# Mutating a Minibinder Against Signal Peptidase I

The target is signal peptidase I from Pseudomonadota, possibly a single domain of it.

Target sequence: MKPVFGNAADPALSSRGWFVGHFMPGEDNPLRTHDVEMKWFAHAKGETRSEWSPPSPVRTLNILVRGRFVLLFPDEEVLLQHEGDYVFFGPDIAHSYRCEEDSVIMTVRWPSGPR

The binder has 65 residues, forming two helices and a C-terminal loop.

Starting sequence: SLKDMTRKEQEQVYKEEIPVLQEKAKELKEELKNNGGLSEKERRELKQEIAQTEGKIVIYKKPDV

A model of the two together, with the target as the first chain:
């Protein structure tokens, strides 16, 4: 199989920033998999959520590409402020966030979808 | 369009669209199950539309990070 290439920020190649996972369209799409799901997304300064994402069975890795971005957990906050800063969390922890400067976050979660 | 909206406005659109997409997926699945007159091409197209609709529901329910 030939290498697949593109740009994760290209809206034609993603849905809501998701570009890898079990939900990817196409019959023979090599980016459709249950092993992992990946999102690339630009968040604007001031974005926040009052509603927390509930506990889930997946593991999550958020990596800061650029910006200043805070992950919120029940008992702590994690600031991502340097290129490459990351936080791993889950399974089974609620979370939210606060975007303090225009930021780009790469999200990796596994597994993707129910088996 | 969604790209012209704030994050909060986009999230509200996703919340409102989920039940619409769920009903569409239900109707498509009933058509696939109950319509014996579908050609093989029509069956494949219907299965593709079901998969696309369910994929949108999955994506709309995902957390932002």
């Amino acid at each position: 199989m030939k290498p697949v290439f593109g740009n994760a920020a290209d809206p034609a190649l993603s849905s809501r920033g998701w570009f890898v996972g079990h939900f990817m369209p196409g019959e023979d799409n090599p980016l459709r998999t249950h092993d992992v799901e990946m999102k690339w997304f630009a968040h604007a300064k001031g974005e926040t959520r009052s509603e927390w994402s509930p506990p889930s069975p997946v593991r999550t890795l958020n990596i800061l590409v650029r910006g200043r971005f805070v992950l919120l957990f029940p008992d702590e906050e994690v600031l991502l402020q340097h290129e490459g800063d990351y936080v791993f969390f889950g399974p089974d922890i609620a979370h939210s966030y606060r975007c303090e400067e225009d930021s780009v976050i790469m999200t990796v979660r596994w597994p993707s979808g129910p088996r | 369009s969604l790209k012209d909206m704030t994050r909060k406005e986009q999230e509200q659109v996703y919340k409102e669209e989920i039940p619409v997409l769920q009903e569409k997926a239900k109707e498509l699945k009933e058509e696939l199950k109950n319509n014996g007159g579908l050609s093989e091409k029509e069956r494949r197209e219907l299965k593709q539309e079901i998969a696309q609709t369910e994929g949108k529901i999955v994506i709309y329910k995902k957390p932002d990070v």

The target's site combines strand residues, including E37, K39, F41, Y97 and R109, with loop residues such as S15, R16, W18 and F23. All structures and binding effects here are computed and have not been tested experimentally. Each variant is compared with the parent sequence, meaning the best design so far.

## 1. R7Y

Q: What is the verdict on R7Y?

A: Neutral, by prediction. In helix 1, R7 touches target F41 and forms a salt bridge with E47, but lies near the target's positive R16. Tyrosine keeps only contact with E47, and binder I59 and K62 lose their backbone hydrogen bonds to target R16. Relief from repulsion may offset these losses. R7 stays.

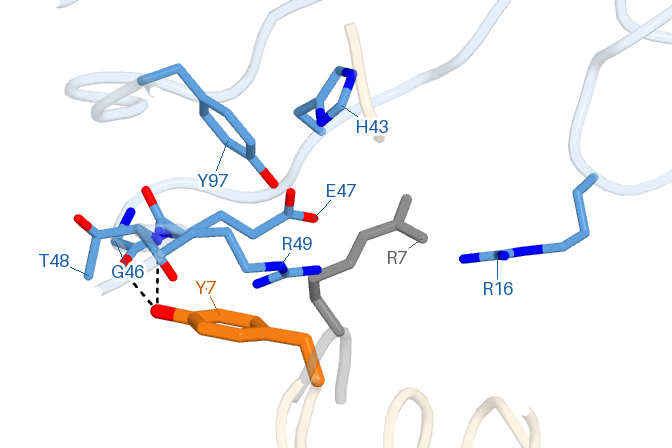
R7Y near target R16, E47 and R49, with the old side chain gray, the new one orange and target residues blue. Throughout, dashed lines are the polar contacts of just the one model drawn; the discussion ignores those that don't recur across predictions.

## 2. V65Y

Q: Make a call on V65Y: keep, cut or indifferent?

A: Indifferent; predicted binding is flat. The terminal valine rests against target F69 and Y97, with a backbone hydrogen bond to H95. Tyrosine instead leans on H95 and bonds to H43, while binder P63 loses its contacts. The trade looks even, and V65 stays.

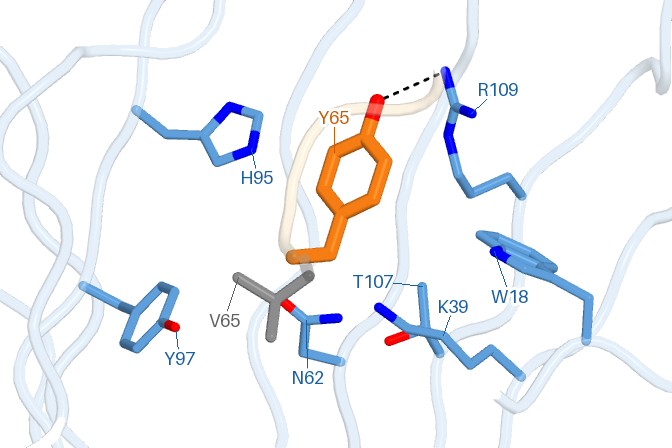
V65Y with target H95, Y97 and R109.

## 3. A51L and D64P

Q: Is A51L with D64P harmful or helpful?

A: Very harmful, according to the prediction. A51, in helix 2, has no steady target contact. Loop residue D64 forms a salt bridge with target R16 and hydrogen bonds with K39 and Y97. The variant cannot be placed reliably and is dropped. Proline may distort the loop, though neither mutation is tested alone.

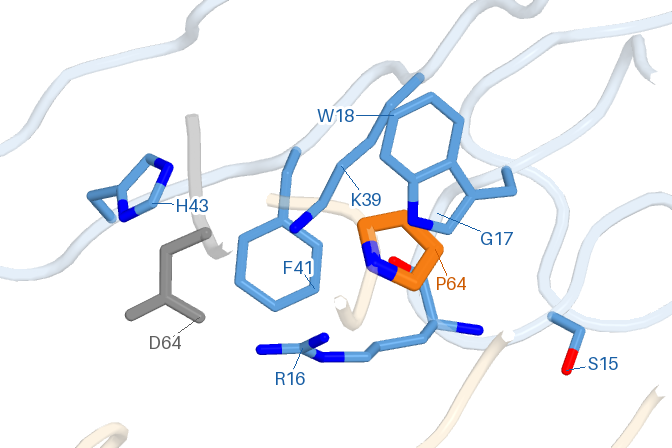
D64P laid onto the parent's pose, near target R16, K39 and F41.

## 4. I59W and P63Y

Q: Is binding lost or gained with I59W and P63Y?

A: Predicted binding declines sharply. In the parent sequence, I59 of helix 2 nestles among target S15, R16, W18 and F23, while loop residue P63 meets target H95 and R109. No dependable binding arrangement emerges, perhaps because the large rings crowd these surfaces. Neither mutation is kept.

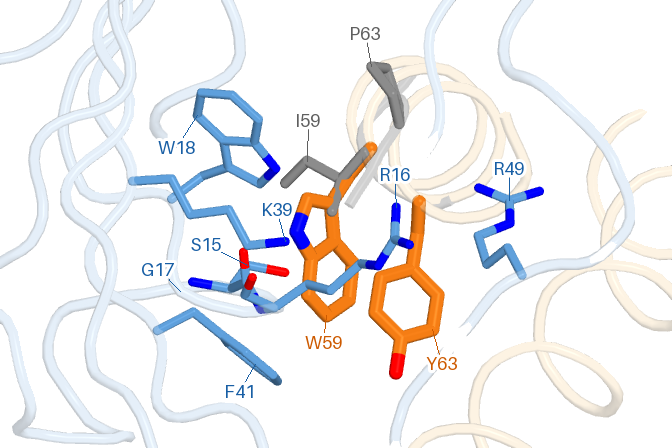
I59W and P63Y laid onto the parent's pose, near target R16, W18 and F41.

## 5. I59H and P63E

Q: After I59H and P63E, does the binder attach better?

A: No, it is predicted to attach less well. Its placement is too uncertain to assign new contacts. Polar replacements may serve poorly where isoleucine and proline offered nonpolar surface, for example beside target W18 and F23. The parent sequence stands.

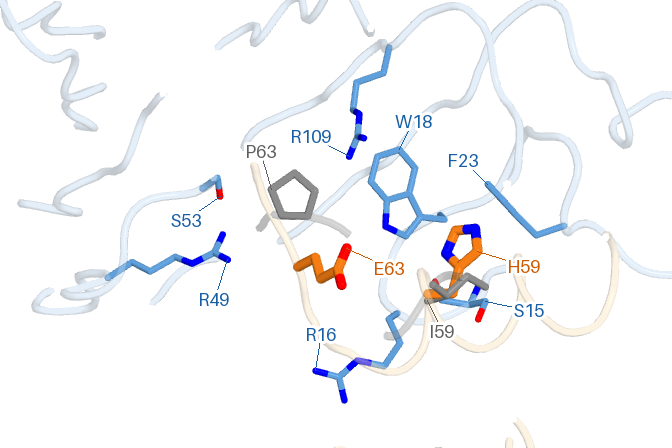
I59H and P63E with target W18, F23 and R109.

## 6. Y14F and K62Y

Q: Only variants that improve binding advance. Does Y14F with K62Y qualify?

A: It doesn't; predicted binding goes down. Y14, in helix 1, lies against target R16. Loop residue K62 runs along target W18 and F23 and pairs with E37, close to the positive R109. The variant has no trustworthy placement, so either the missing hydroxyl at 14 or the ring at 62 could be responsible.

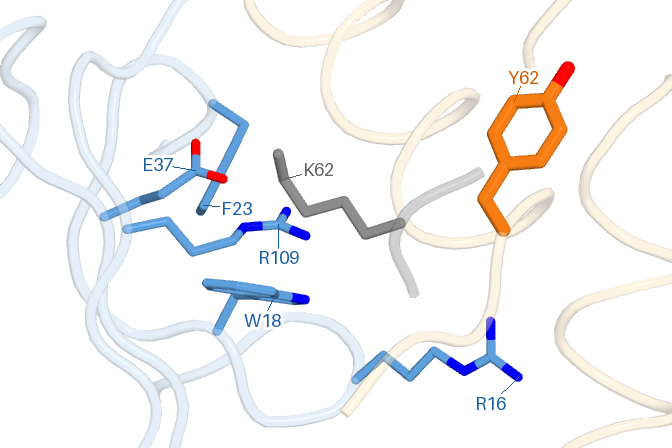
K62Y with target W18, F23, E37 and R109.

## 7. Y60Q

Q: What is the verdict on Y60Q?

A: Neutral, as modeled. Both side chains only graze target R16 from helix 2, which may explain the tolerance. Binder R7 no longer rests against target E47, and binder K62 loses its backbone hydrogen bond to R16, without evident cost. The mutation is not carried forward.

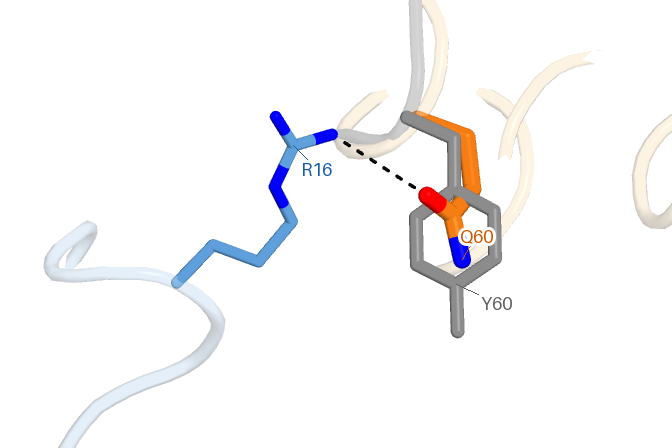
Y60Q beside target R16.

## 8. K62I

Q: Keep, cut or indifferent on K62I?

A: Cut; predicted binding worsens. Isoleucine cannot pair with target E37 as lysine does, but with no reliable placement the cause is unclear. One possibility is shape: branching next to the backbone may fit poorly where lysine's slender chain lies along target W18 and F23.

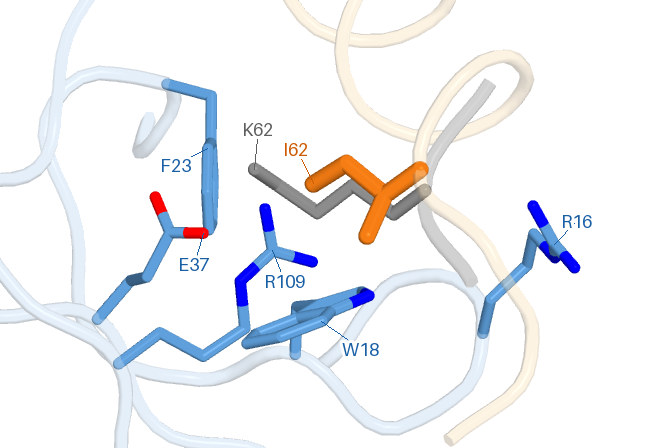
K62I with target W18, F23 and E37.

## 9. K56Q and K62L

Q: Is K56Q with K62L harmful or helpful?

A: Helpful, the prediction suggests. In helix 2, K56 has no steady partner, whereas Q56 hydrogen-bonds to target S15. L62 retains the contacts with target W18 and F23 and the backbone bond to R16, giving up both attraction to E37 and repulsion from R109. Binder Y14 and Q48 also gain hydrogen bonds, to target R16 and E27 respectively. Leucine plausibly suits the aromatic patch, but credit cannot be divided. Both mutations enter the parent sequence.

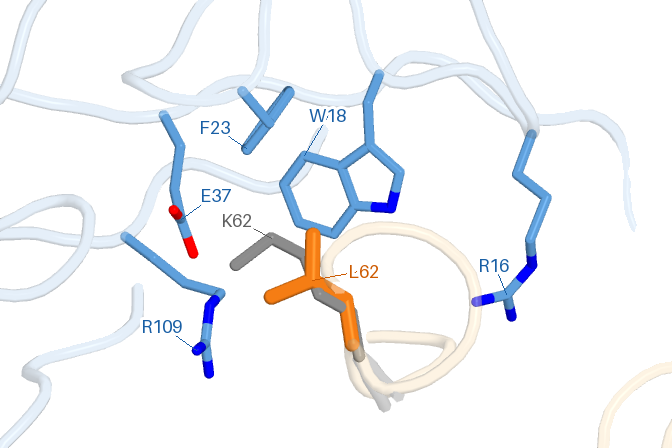
K62L with target W18, F23, E37 and R109.

## 10. D64F

Q: Is binding lost or gained with D64F?

A: Predicted binding falls steeply, so D64 stays. Phenylalanine cannot reproduce aspartate's polar links to target R16 and Y97, and the variant finds no convincing position. A large, rigid ring may simply not fit here.

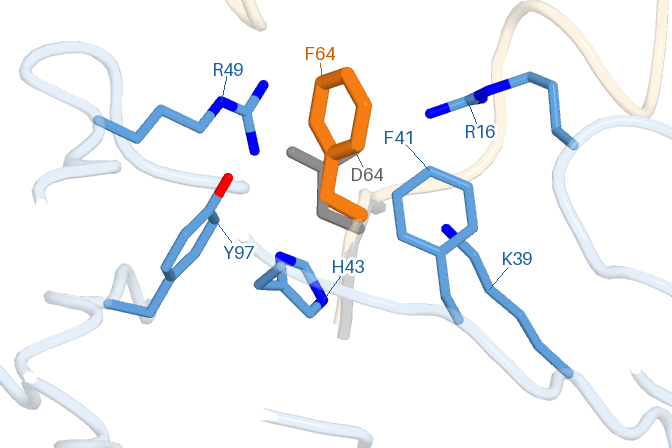
D64F with target R16, F41 and Y97.

## 11. Y60N

Q: After Y60N, does the binder attach better?

A: Yes, it is expected to, and N60 joins the parent sequence. Like tyrosine, asparagine only brushes target R16, so local contacts do not explain the gain. The changes appear in helix 1: R7 gains contact with target F41 and a salt bridge to E47, and escapes repulsion from R16. Binder E11 switches its salt bridge from target R49 to R16, while binder Y14 loses its hydrogen bond. The benefit may be indirect.

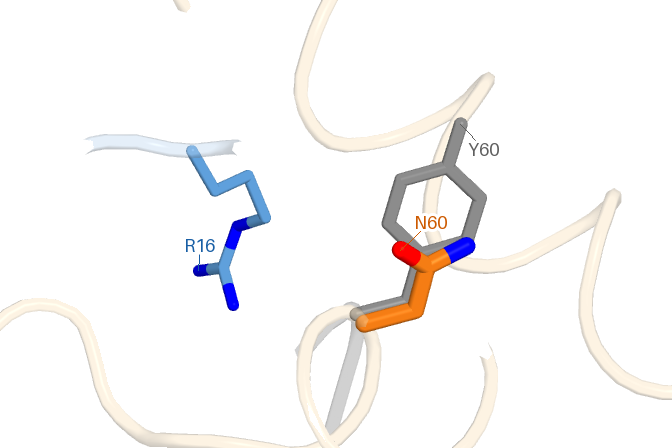
Y60N beside target R16.

## 12. E11D and L62P

Q: Does E11D with L62P qualify as an improvement?

A: It doesn't; computed binding drops, and both are discarded. D11 keeps the salt bridge to target R16, but P62 leaves target W18 and F23 and loses its backbone bond to R16. The binder shifts, with its N60 and K61 now bonding to R16 and its Q48 and Q56 losing their hydrogen bonds. Proline's missing backbone NH may contribute, though this pair cannot establish that.

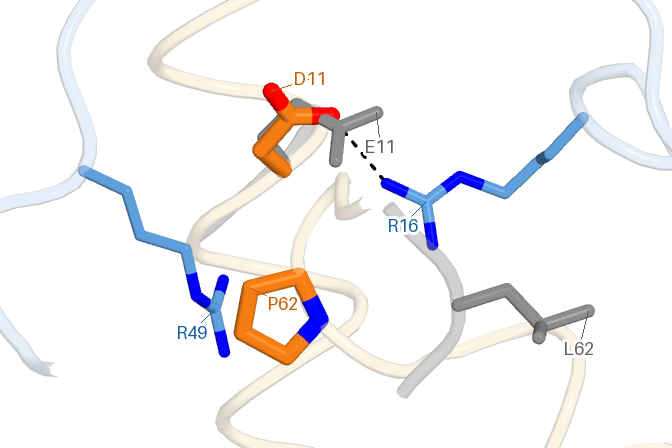
L62P and E11D near target R16 and R49, with the old binder laid onto the new pose.

## 13. A51L and D64M

Q: What is the verdict on A51L with D64M?

A: Detrimental, by prediction. Position 51 still has no steady target contact. M64 keeps the backbone bond to target K39 and touches F41, H43 and Y97, but sacrifices salt bridges to R16 and R49 and the hydrogen bond to Y97. Binder Q48 also loses its bond to target E27. Flexible methionine may compensate too little, or L51 may carry its own cost. Neither is kept.

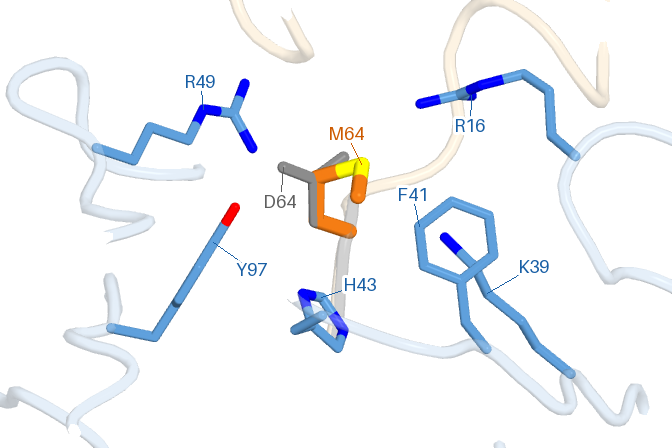
D64M with target K39, F41, H43 and Y97.

## 14. V58H and I59K

Q: Keep, cut or indifferent on V58H with I59K?

A: Cut; predicted binding is far worse. In helix 2, H58 retains valine's contacts with target H22 and F23 and adds a hydrogen bond to E37. K59 bonds to target S15 and R16 and touches W18 and F23. Elsewhere, binder Q48 and D64 lose links to target E27 and R49 respectively. These contacts hardly explain so large a fall; burying polar groups against aromatic rings may be the cost.

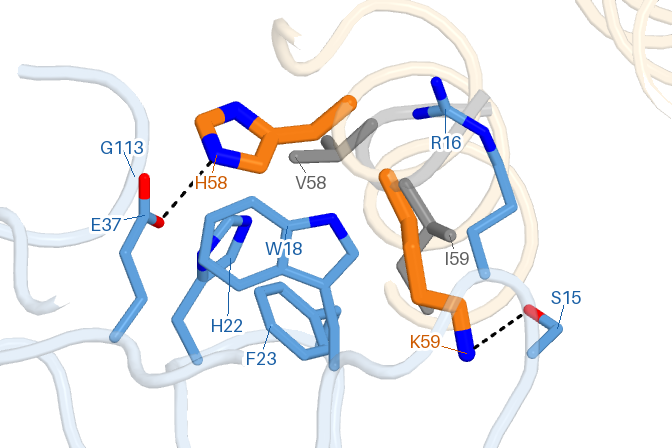
V58H and I59K with target S15, W18, H22, F23 and E37.

## 15. Q52D and D64I

Q: Is Q52D with D64I harmful or helpful?

A: Helpful, as modeled, and both enter the parent sequence. In helix 2, Q52 scarcely reaches target P25, whereas D52 sits against it and hydrogen-bonds to the G26 backbone. Binder Q48 gains contact with G26 but loses its bond to target E27. I64 gives up aspartate's polar side-chain links, keeps the backbone bond to target K39, and fits against F41 and Y97. A compact hydrophobic residue may suit those rings, although D52 could account for the gain.

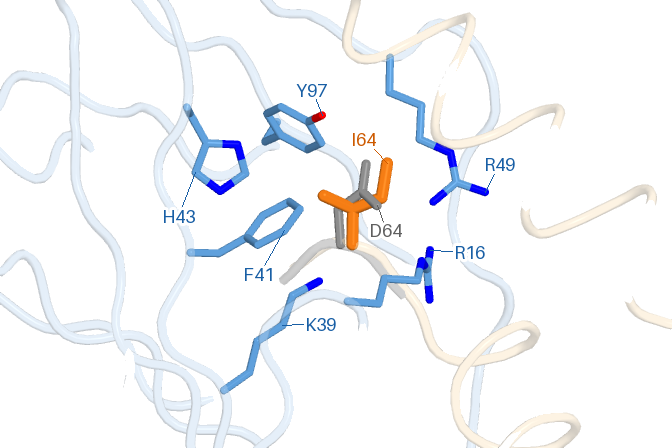
D64I with target K39, F41 and Y97.

## 16. E11D

Q: Is binding lost or gained with E11D alone?

A: Predicted binding declines, so E11 stays. The salt bridge to target R16 persists, and binder N60 even gains a backbone bond to it, leaving the result unexplained by contacts. The shorter side chain may pair with poorer geometry.

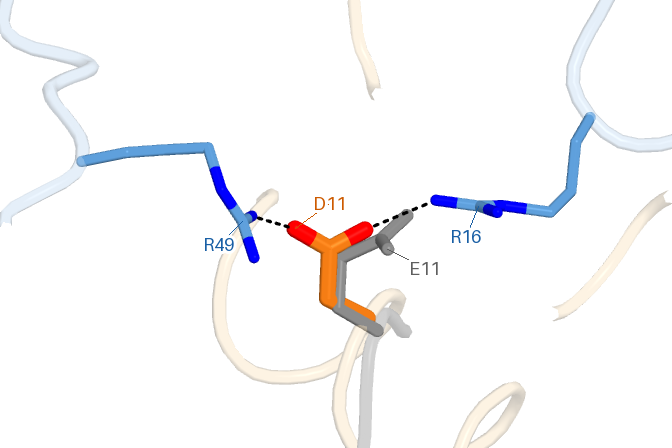
E11D with target R16 and R49.

## The resulting design

The best design is variant 15, carrying Q52D, K56Q, Y60N, K62L and D64I. Its predicted binding is far better than the starting sequence's, and its interface is modeled with confidence.

Final sequence: SLKDMTRKEQEQVYKEEIPVLQEKAKELKEELKNNGGLSEKERRELKQEIADTEGQIVINKLPIV

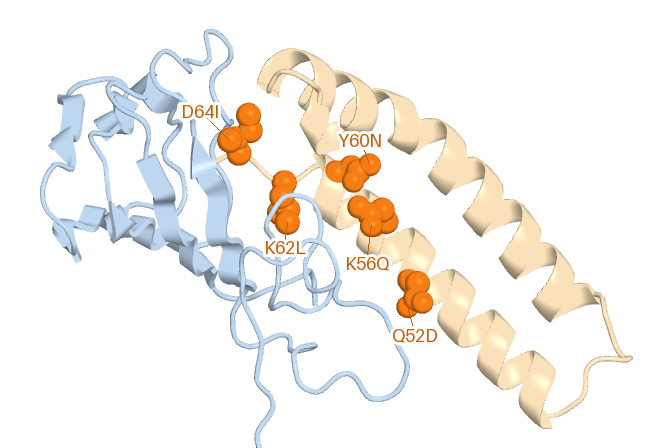
The whole final complex, with the target pale blue, the binder pale orange and side chains that differ from the start as orange spheres.

## What this target wants

The predictions favor a hydrophobic stretch at the binder's end. V58, I59 and L62 cover the target's W18, H22 and F23, while P63 meets target R109, and I64 and V65 cover target F41, F69 and Y97. Backbone hydrogen bonds to target R16, K39 and H95 secure this stretch.

Around it, they favor polar partners: binder R7, E11 and R44 pair with target E47, R16 and E27, and binder D52 and Q56 hydrogen-bond to target G26 and S15. Asparagine is preferred at 60, apparently indirectly. Q56 with L62, and D52 with I64, are supported only as pairs.

The predictions discourage aspartate at 11, isoleucine at 62 and phenylalanine at 64. Paired mutations also argue, less directly, against proline at 62 or 64, methionine at 64, large rings at 59, 62 or 63, and polar replacements at 58, 59 or 63.